# Editing a minibinder against a putative pre-16S rRNA nuclease

The target is a putative pre-16S rRNA nuclease from Gammaproteobacteria, or possibly one domain of it. The binding site spans several strands, their neighboring loops and the end of a helix.

Target sequence: MKHEVYIAFDYGLKKTGVAIAQSITKTASPLLSLKMNNGEPDWEDIDSIFENFKPNCAIFGMPKKQINEANSLAKRINNFSSKIEKRYEISIRFINEHLTSKIAKDKLKEQRQEGILLRQIKKGQIDSMAATIILQEWMNREEE

The starting minibinder, 68 residues long: DIMGIVQTIYPTAVFHSLEKGKEDMKKVLKSGEVSKEELKETFEEMKKRQPDLPHKEDLEELFKELDQ

Folding the sequences together gives this model.
């Protein structure tokens, strides 16, 4: 009934970070970084994620700055989100992001300093940390 | 979907900590939205579908916690 699974994308032309969460625990975690070919994914990779997690809401970071360049990237994000919506028939949400990459790096640095992360940090996890922050921030704002 | 809800516990255990994964698993059970049997079924299915799953021992530790 209140079984919501959230997926977040930090869209990029060369890489797209992916994170996952769910409505009961609201703990956002990185999944992977998708290799993109000029903004186009391998849809089999995304199909596999959707088959495993069956998300019903996708969250996308939307850049705030630089009207011309943001307009071009924002248009690509809108196109990609529309493809996700049509292919999987799920809700689409947006959140503004302009410092996410720095925040992701700072968060990982903090985790290492506190001894929290004894496991090896893989490059894919760092690249998907921005999507994790997007998702966690979105869930925090949706708290009533 | 219950399977999706349960499957997010694994990335929590791997990325955050095994302790956080166990905590989230207990939170899911406490919510009443997912039964212990459904959790066990989903973890068993994850093990079957993804034999090359990294940090597979974290899944087994979570599974062991369900059995006490």
């Amino acid at each position: 009934m209140k079984h919501e699974v959230y997926i977040a994308f930090d869209y990029g032309l060369k890489k797209t970070g992916v994170a996952i969460a769910q409505s009961i625990t609201k703990t956002a975690s990185p999944l992977l970084s998708l290799k993109m070919n000029n903004g186009e994914p391998d849809w089999e990779d995304i199909d596999s994620i959707f088959e495993n997690f069956k998300p019903n809401c996708a969250i996308f970071g939307m850049p705030k700055k630089q009207i011309n360049e943001a307009n071009s990237l924002a248009k690509r994000i809108n196109n990609f989100s529309s493809k996700i919506e049509k292919r999987y028939e799920i809700s689409i949400r947006f959140i503004n992001e302009h410092l996410t990459s720095k925040i992701a790096k700072d968060k990982l640095k903090e985790q290492r300093q506190e001894g929290i992360l004894l496991r090896q940090i893989k490059k894919g996890q760092i690249d998907s940390m921005a999507a994790t922050i997007i998702l966690q921030e979105w869930m925090n704002r949706e708290e009533e | 979907d219950i399977m999706g809800i349960v499957q997010t516990i694994y990335p929590t255990a791997v990325f955050h900590s095994l302790e956080k994964g166990k905590e989230d698993m207990k939170k899911v059970l406490k919510s009443g939205e997912v039964s212990k049997e459904e959790l066990k079924e989903t973890f068993e299915e994850m093990k079957k579908r993804q034999p090359d799953l990294p940090h597979k021992e974290d899944l087994e530790e979570l599974f062991k916690e369900l059995d006490q």

The binder's first helix lies across target Ile20, Gln22 and Phe53, while its second meets the target loop carrying Ile24, Thr25 and Thr27. Every structure and outcome here is computed, with nothing measured in a lab. Each design edits the current lead, initially this starting sequence.

## Gly4Ser

What does serine do in place of Gly4, which grazes target Val5, Asn52 and Phe53 from the first helix? It is predicted to destabilize the complex. Ser4 hydrogen-bonds to the backbone of target Phe53, but binder Ile2 and Ile5 lose packing, which may outweigh the new bond.

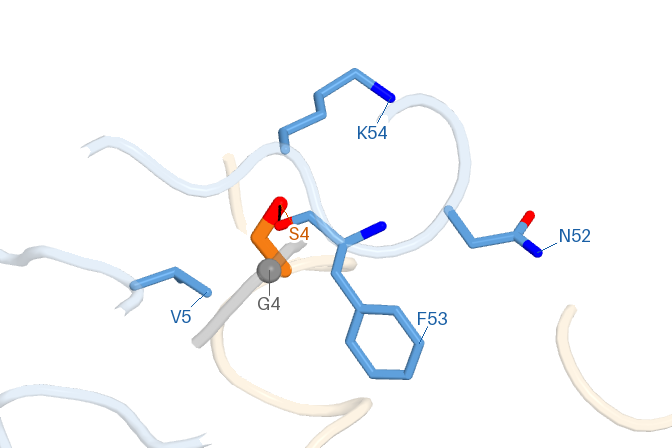
Gly4Ser beside target Val5, Asn52 and Phe53, with the old side chain gray, the new one orange and target residues blue. Only one of the repeated predictions is pictured each time, with dashes for its possible hydrogen bonds; the text counts only contacts that most of the models share.

## Thr8Phe/Pro11Asn/Glu33Gln/His55Trp

Thr8 sits against target Ile20, Gln22 and Phe53, hydrogen-bonding to Gln22. Pro11 touches target Ile20, while Glu33 and His55 hydrogen-bond to target His3 and Arg119, respectively. What if all four change?

By the model, binding becomes far less likely. Phe8 reaches more residues but cannot keep threonine's hydrogen bond, Asn11 makes only glancing contact, Gln33 bonds to the backbone of target Met1, and Trp55 disengages. No single edit can be blamed.

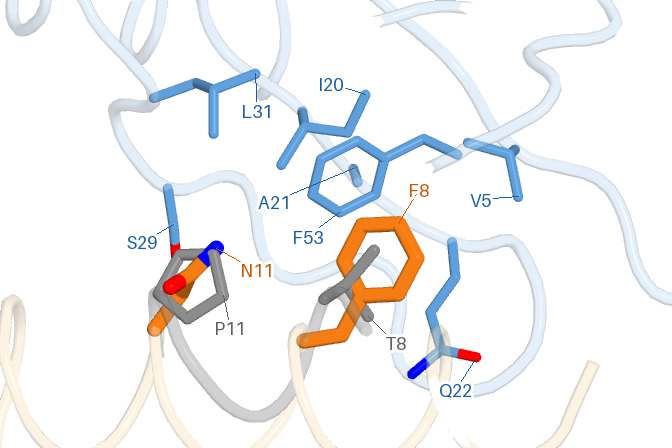
Thr8Phe/Pro11Asn near target Ile20, Gln22 and Phe53.

## Phe15Glu

Can a charge replace Phe15, which rests on target Pro30 and Met129? Predicted stability is about the same, so the current lead stays. Glu15 keeps the proline contact, and binder Pro11 and Thr12 gain interactions. The aromatic ring appears dispensable.

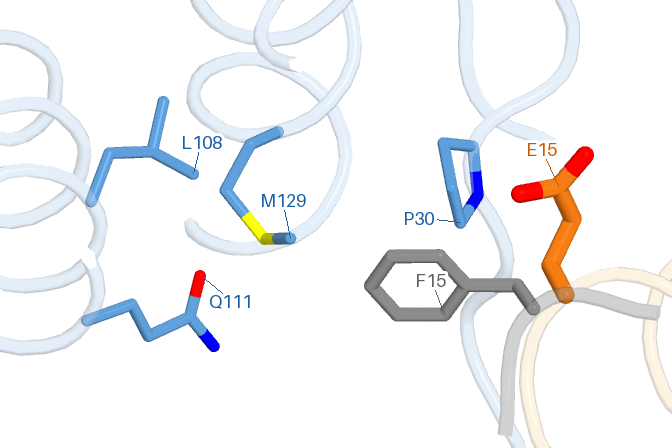
Phe15Glu with target Pro30 and Met129.

## Thr8Tyr

How does tyrosine fare in Thr8's spot among target Ile20, Gln22 and Phe53? It is predicted to destabilize the complex severely, and the binder can no longer be placed reliably. The ring is probably too bulky for this space.

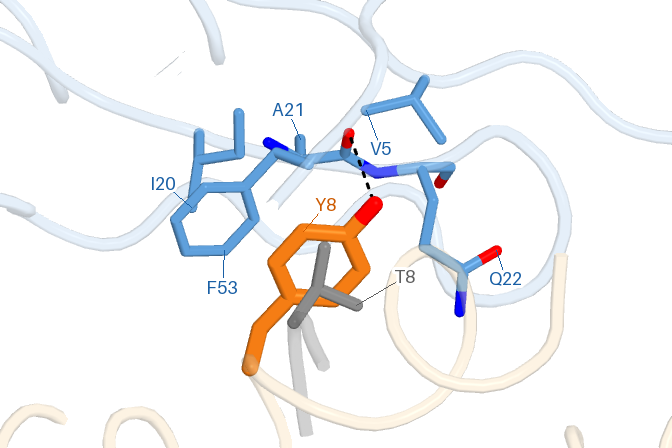
Thr8Tyr with target Ile20, Gln22 and Phe53.

## Gln7Tyr

Gln7 leans on target Phe53, so what does a ring do here? The model finds binding about as likely as before, and the edit is set aside. Tyr7 adds contact with target Asn52 while binder Ile2 leaves target His3, perhaps an even trade.

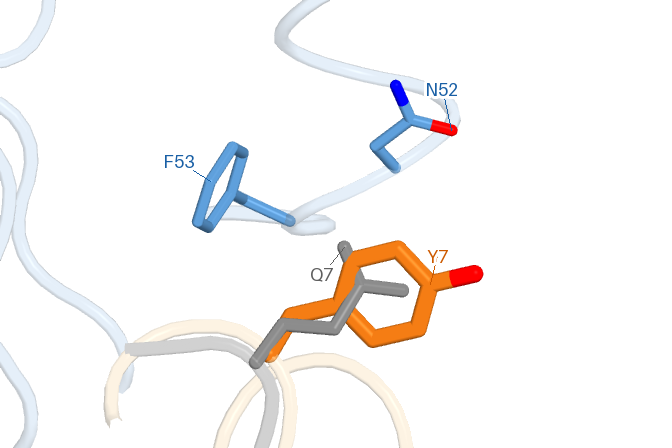
Gln7Tyr beside target Asn52 and Phe53.

## Glu33Lys

Glu33, in a binder loop, hydrogen-bonds to target His3 and touches target Ile24. Does reversing its charge matter? Predicted stability hardly moves, leaving the current lead in place. Lys33 keeps only the isoleucine contact, suggesting that the hydrogen bond is not essential.

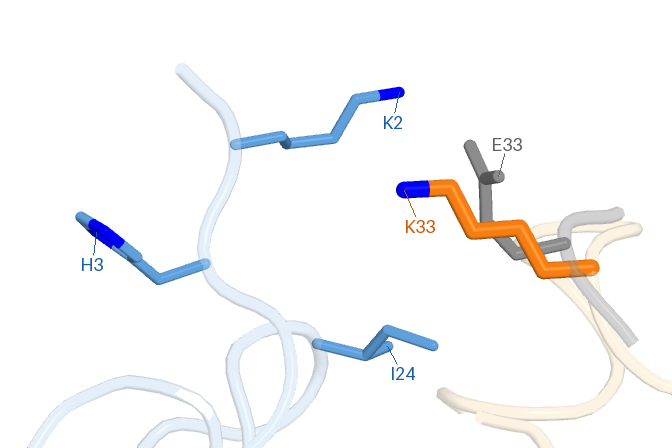
Glu33Lys near target Lys2, His3 and Ile24.

## Asp1Leu/Gln7Ile/Pro11Thr/Asp58Tyr

Asp1, Gln7 and Pro11 touch target Lys54, Phe53 and Ile20, respectively, while Asp58 in the fourth helix has no lasting target partner. How does replacing them play out?

This design is much less likely to bind, by the model. Ile7 retains its contact, but Leu1 and Thr11 only skim the surface. Binder Ile5 also loses its backbone hydrogen bond to target Gln22, so the first helix may sit less snugly.

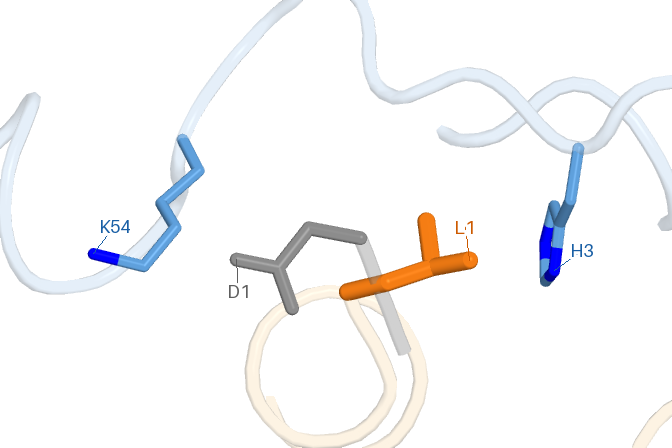
Asp1Leu near target His3 and Lys54.

## Thr8Ile/Pro11Ile/Val14Arg/Phe15Glu

Thr8 and Pro11 share target Ile20, Phe15 meets target Pro30 and Met129, and Val14 lies off the interface. What comes of rewriting this stretch of the first helix?

The combination is predicted to stabilize the complex and becomes the current lead. Ile8 nestles against target Val5, Ile20, Ala21, Gln22 and Phe53, and Ile11 also meets that phenylalanine. Arg14 makes no lasting contact, Glu15 keeps target Pro30, and binder Asp1 gains a salt bridge to target Lys54. Better coverage of a largely hydrophobic patch is a plausible reason, though neither isoleucine is tested alone.

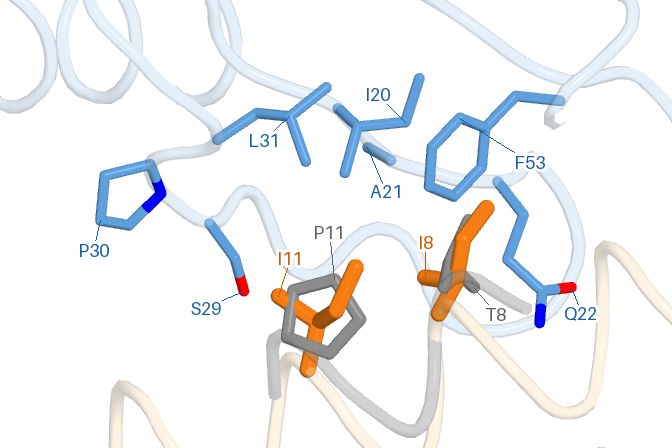
Thr8Ile/Pro11Ile with target Ile20, Ala21, Gln22 and Phe53.

## Asp1His/Gln7Thr/Glu15Ser/Lys20Tyr

Asp1 now pairs with target Lys54, while Gln7, Glu15 and Lys20 touch target Phe53, Pro30 and Thr27. What happens when these four are swapped?

The model rates binding as less likely. His1 shifts to target His3, Thr7 holds its contact, Ser15 hydrogen-bonds to target Ser29, and Tyr20 only brushes target Thr27. The lost salt bridge may contribute, as may binder His16's lost packing.

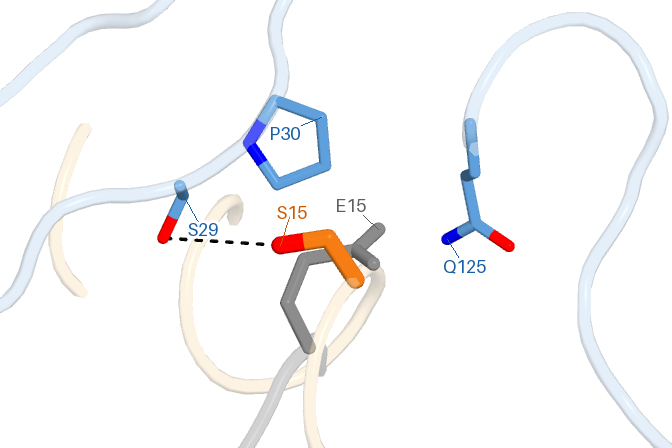
Glu15Ser beside target Ser29 and Pro30.

## Lys20Thr

Lys20 reaches from the second helix to target Thr27. Does a shorter side chain make a difference? Predicted stability is essentially unchanged, and lysine stays. Thr20 scarcely reaches the target, so this contact probably contributes little.

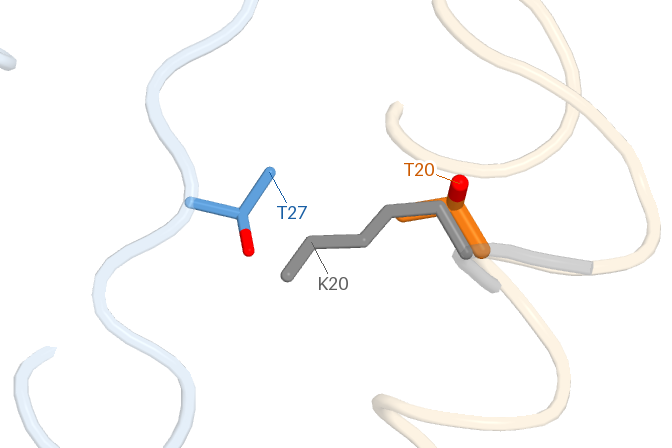
Lys20Thr beside target Thr27.

## Ile5Gln/Gln7Tyr/Glu15Trp/Asp24Leu

Ile5 rests on target His3 and Gln22, Gln7 on target Phe53, and Glu15 on target Pro30. Asp24 touches target Thr25 and hydrogen-bonds to target Thr27. What follows from changing them together?

A large destabilization is predicted, with no dependable bound arrangement. Gln7Tyr was neutral on the starting design, which points tentatively toward the other edits.

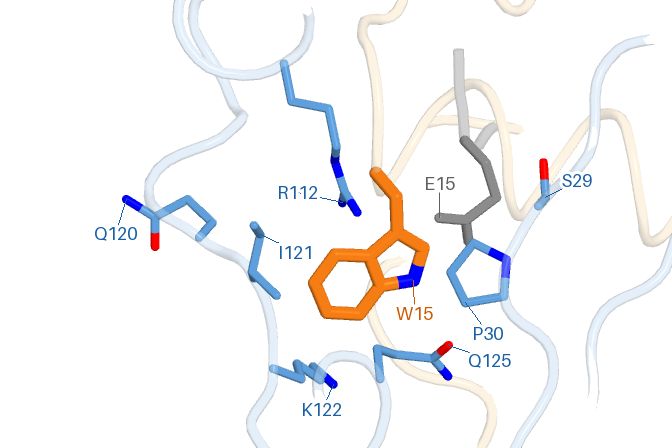
Glu15Trp with target Ser29, Pro30 and Gln125.

## Asp24Leu

What if the only edit is at Asp24, the partner of target Thr25 and Thr27? Binding is again far less likely, by the model, which cannot settle on a placement. Leucine is similar in shape to aspartate, but its side chain cannot accept a hydrogen bond, suggesting that this polar link anchors the second helix.

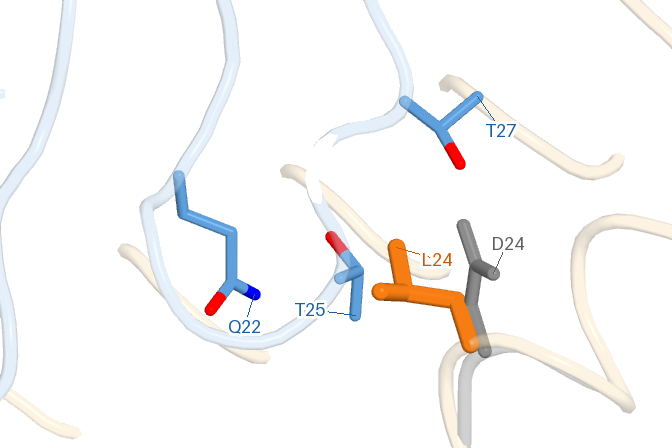
Asp24Leu laid onto the earlier design's pose, near target Gln22, Thr25 and Thr27.

## Ile5Ser/Gln7His/Thr12Tyr/Lys20Tyr

Ile5 contacts target His3 and Gln22, and Gln7 meets target Phe53. Lys20 touches target Thr27, which Thr12 only grazes. How does this set of replacements fare?

It is predicted to destabilize the complex greatly and leaves no trustworthy contacts to inspect. Lost packing at binder position 5 or crowding at 12 could be responsible.

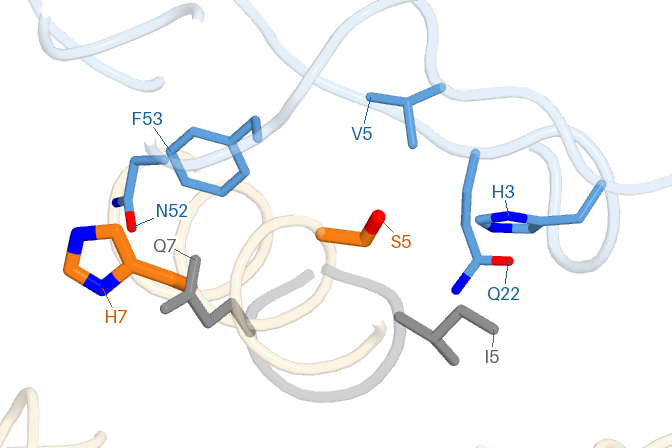
Ile5Ser/Gln7His laid onto the earlier design's pose, near target His3, Gln22 and Phe53.

## Gly4Ile

Gly4 has no persistent target contact in the current lead. What does isoleucine do there? By the model, this design is more likely to bind, and it becomes the current lead.

Ile4 lies against target Phe53 and Lys54, and binder Val28 picks up target Ile24, although Asp1's salt bridge disappears. Unlike the small, polar serine tried earlier, isoleucine probably extends the helix's hydrophobic face over the target's ring.

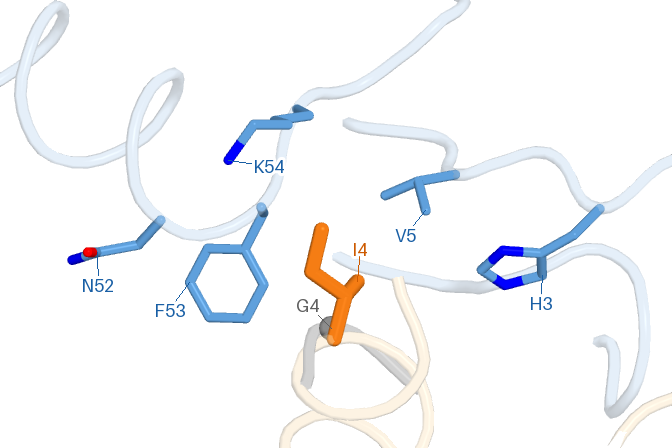
Gly4Ile beside target Phe53 and Lys54.

## Ile8Val/Glu15His/Lys20Gly/Asp24Asn

Ile8 covers the hydrophobic patch, Glu15 touches target Ser29 and Pro30, and Lys20 and Asp24 both meet target Thr27. What is the effect of editing both helices here?

Modelled stability falls sharply, and the binder's position becomes uncertain. Valine may underfill the patch, glycine may loosen the second helix, and asparagine may weaken the polar anchor, but these effects cannot be separated.

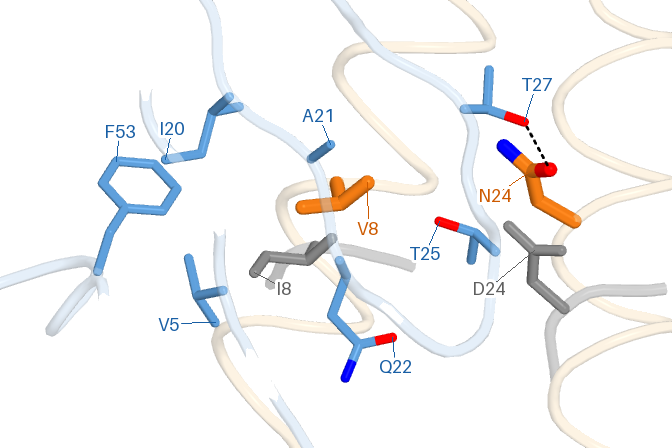
Ile8Val/Asp24Asn with target Ile20, Gln22, Thr25, Thr27 and Phe53.

## Thr12His

Thr12 now sits against target Thr27. How does histidine compare? The edit is predicted to destabilize the complex. His12 keeps the contact, but binder His16 and Lys20 lose their packing on that threonine, and His16 loses its hydrogen bond to target Ser29. The larger side chain seems to displace its neighbors.

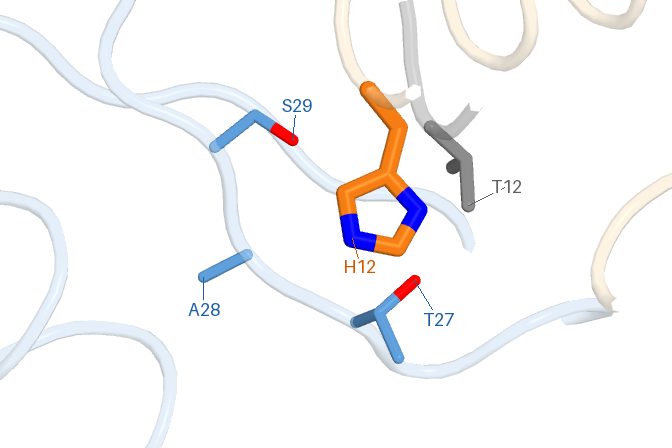
Thr12His near target Thr27, Ala28 and Ser29.

## Ile4Gly/Gln7Leu/Arg14Val/Glu33Lys

Ile4 covers target Phe53 and Lys54, Gln7 skims target Asn52 and Phe53, Glu33 grazes target Met1, and Arg14 has no regular partner. Where do these four edits leave the design?

It is less likely to bind, by the model. Leu7 settles onto target Asn52 and Phe53, and Lys33 onto target Lys2 and Ile24, but Gly4 makes only faint contact. Undoing the favorable Gly4Ile edit is the likeliest cause.

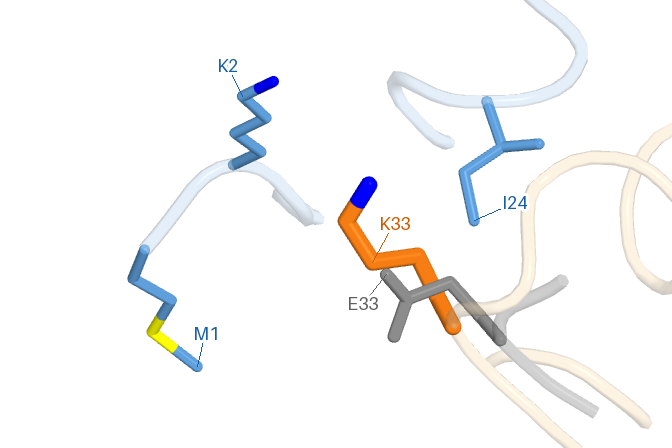
Glu33Lys near target Met1, Lys2 and Ile24.

## Asp1Ser/Gln7Lys/Lys30Glu/Asp58Ile

Gln7 lightly brushes target Asn52 and Phe53, while Asp1, Lys30 and Asp58 make no sustained target contact. Does changing them matter?

Together, the edits are predicted to stabilize the complex, and they are kept. Lys7 brushes the same pair and the others remain off the interface, so the contacts do not explain the gain.

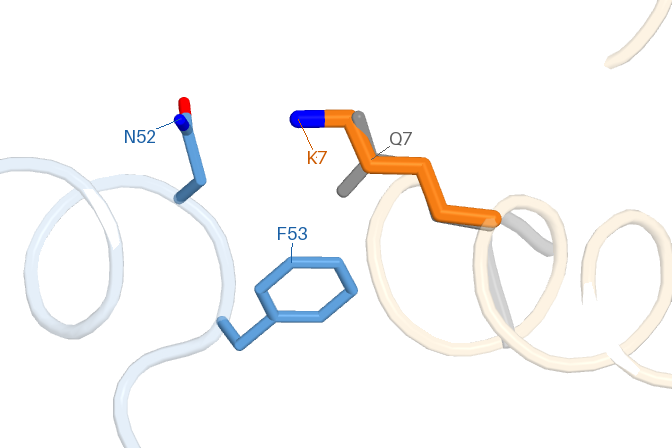
Gln7Lys near target Asn52 and Phe53.

## What this target wants from a binder

The best design carries Asp1Ser/Gly4Ile/Gln7Lys/Thr8Ile/Pro11Ile/Val14Arg/Phe15Glu/Lys30Glu/Asp58Ile. By the model, it is far more likely to bind than the starting design, and its interface is predicted with confidence.

Its sequence: SIMIIVKIIYITAREHSLEKGKEDMKKVLESGEVSKEELKETFEEMKKRQPDLPHKEILEELFKELDQ

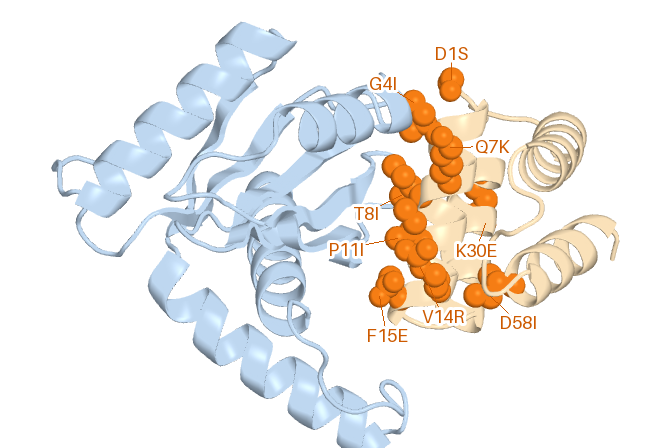
The final complex, with the target pale blue, the binder pale orange and side chains that differ from the start as orange spheres.

The predictions favor an aliphatic stripe along the binder's first helix. Isoleucines at 4, 8 and 11 surround target Phe53, and the latter two also cover target Ile20, though only Ile4's benefit is shown in isolation. Binder Ile5 adds packing on target His3 and Ile24, plus a backbone hydrogen bond to target Gln22.

Beside that stripe, the predictions favor polar partners. Binder Asp24 hydrogen-bonds to target Thr27, and binder His16 to target Ser29 and the backbone of target Ala28, with a compact threonine at binder position 12 apparently leaving room.

Binder positions 7, 15, 20 and 33 each tolerate the single edit tried. The changes to avoid, by the model, are bulky rings at 8 or 12, serine at 4, and a hydrophobic replacement for Asp24.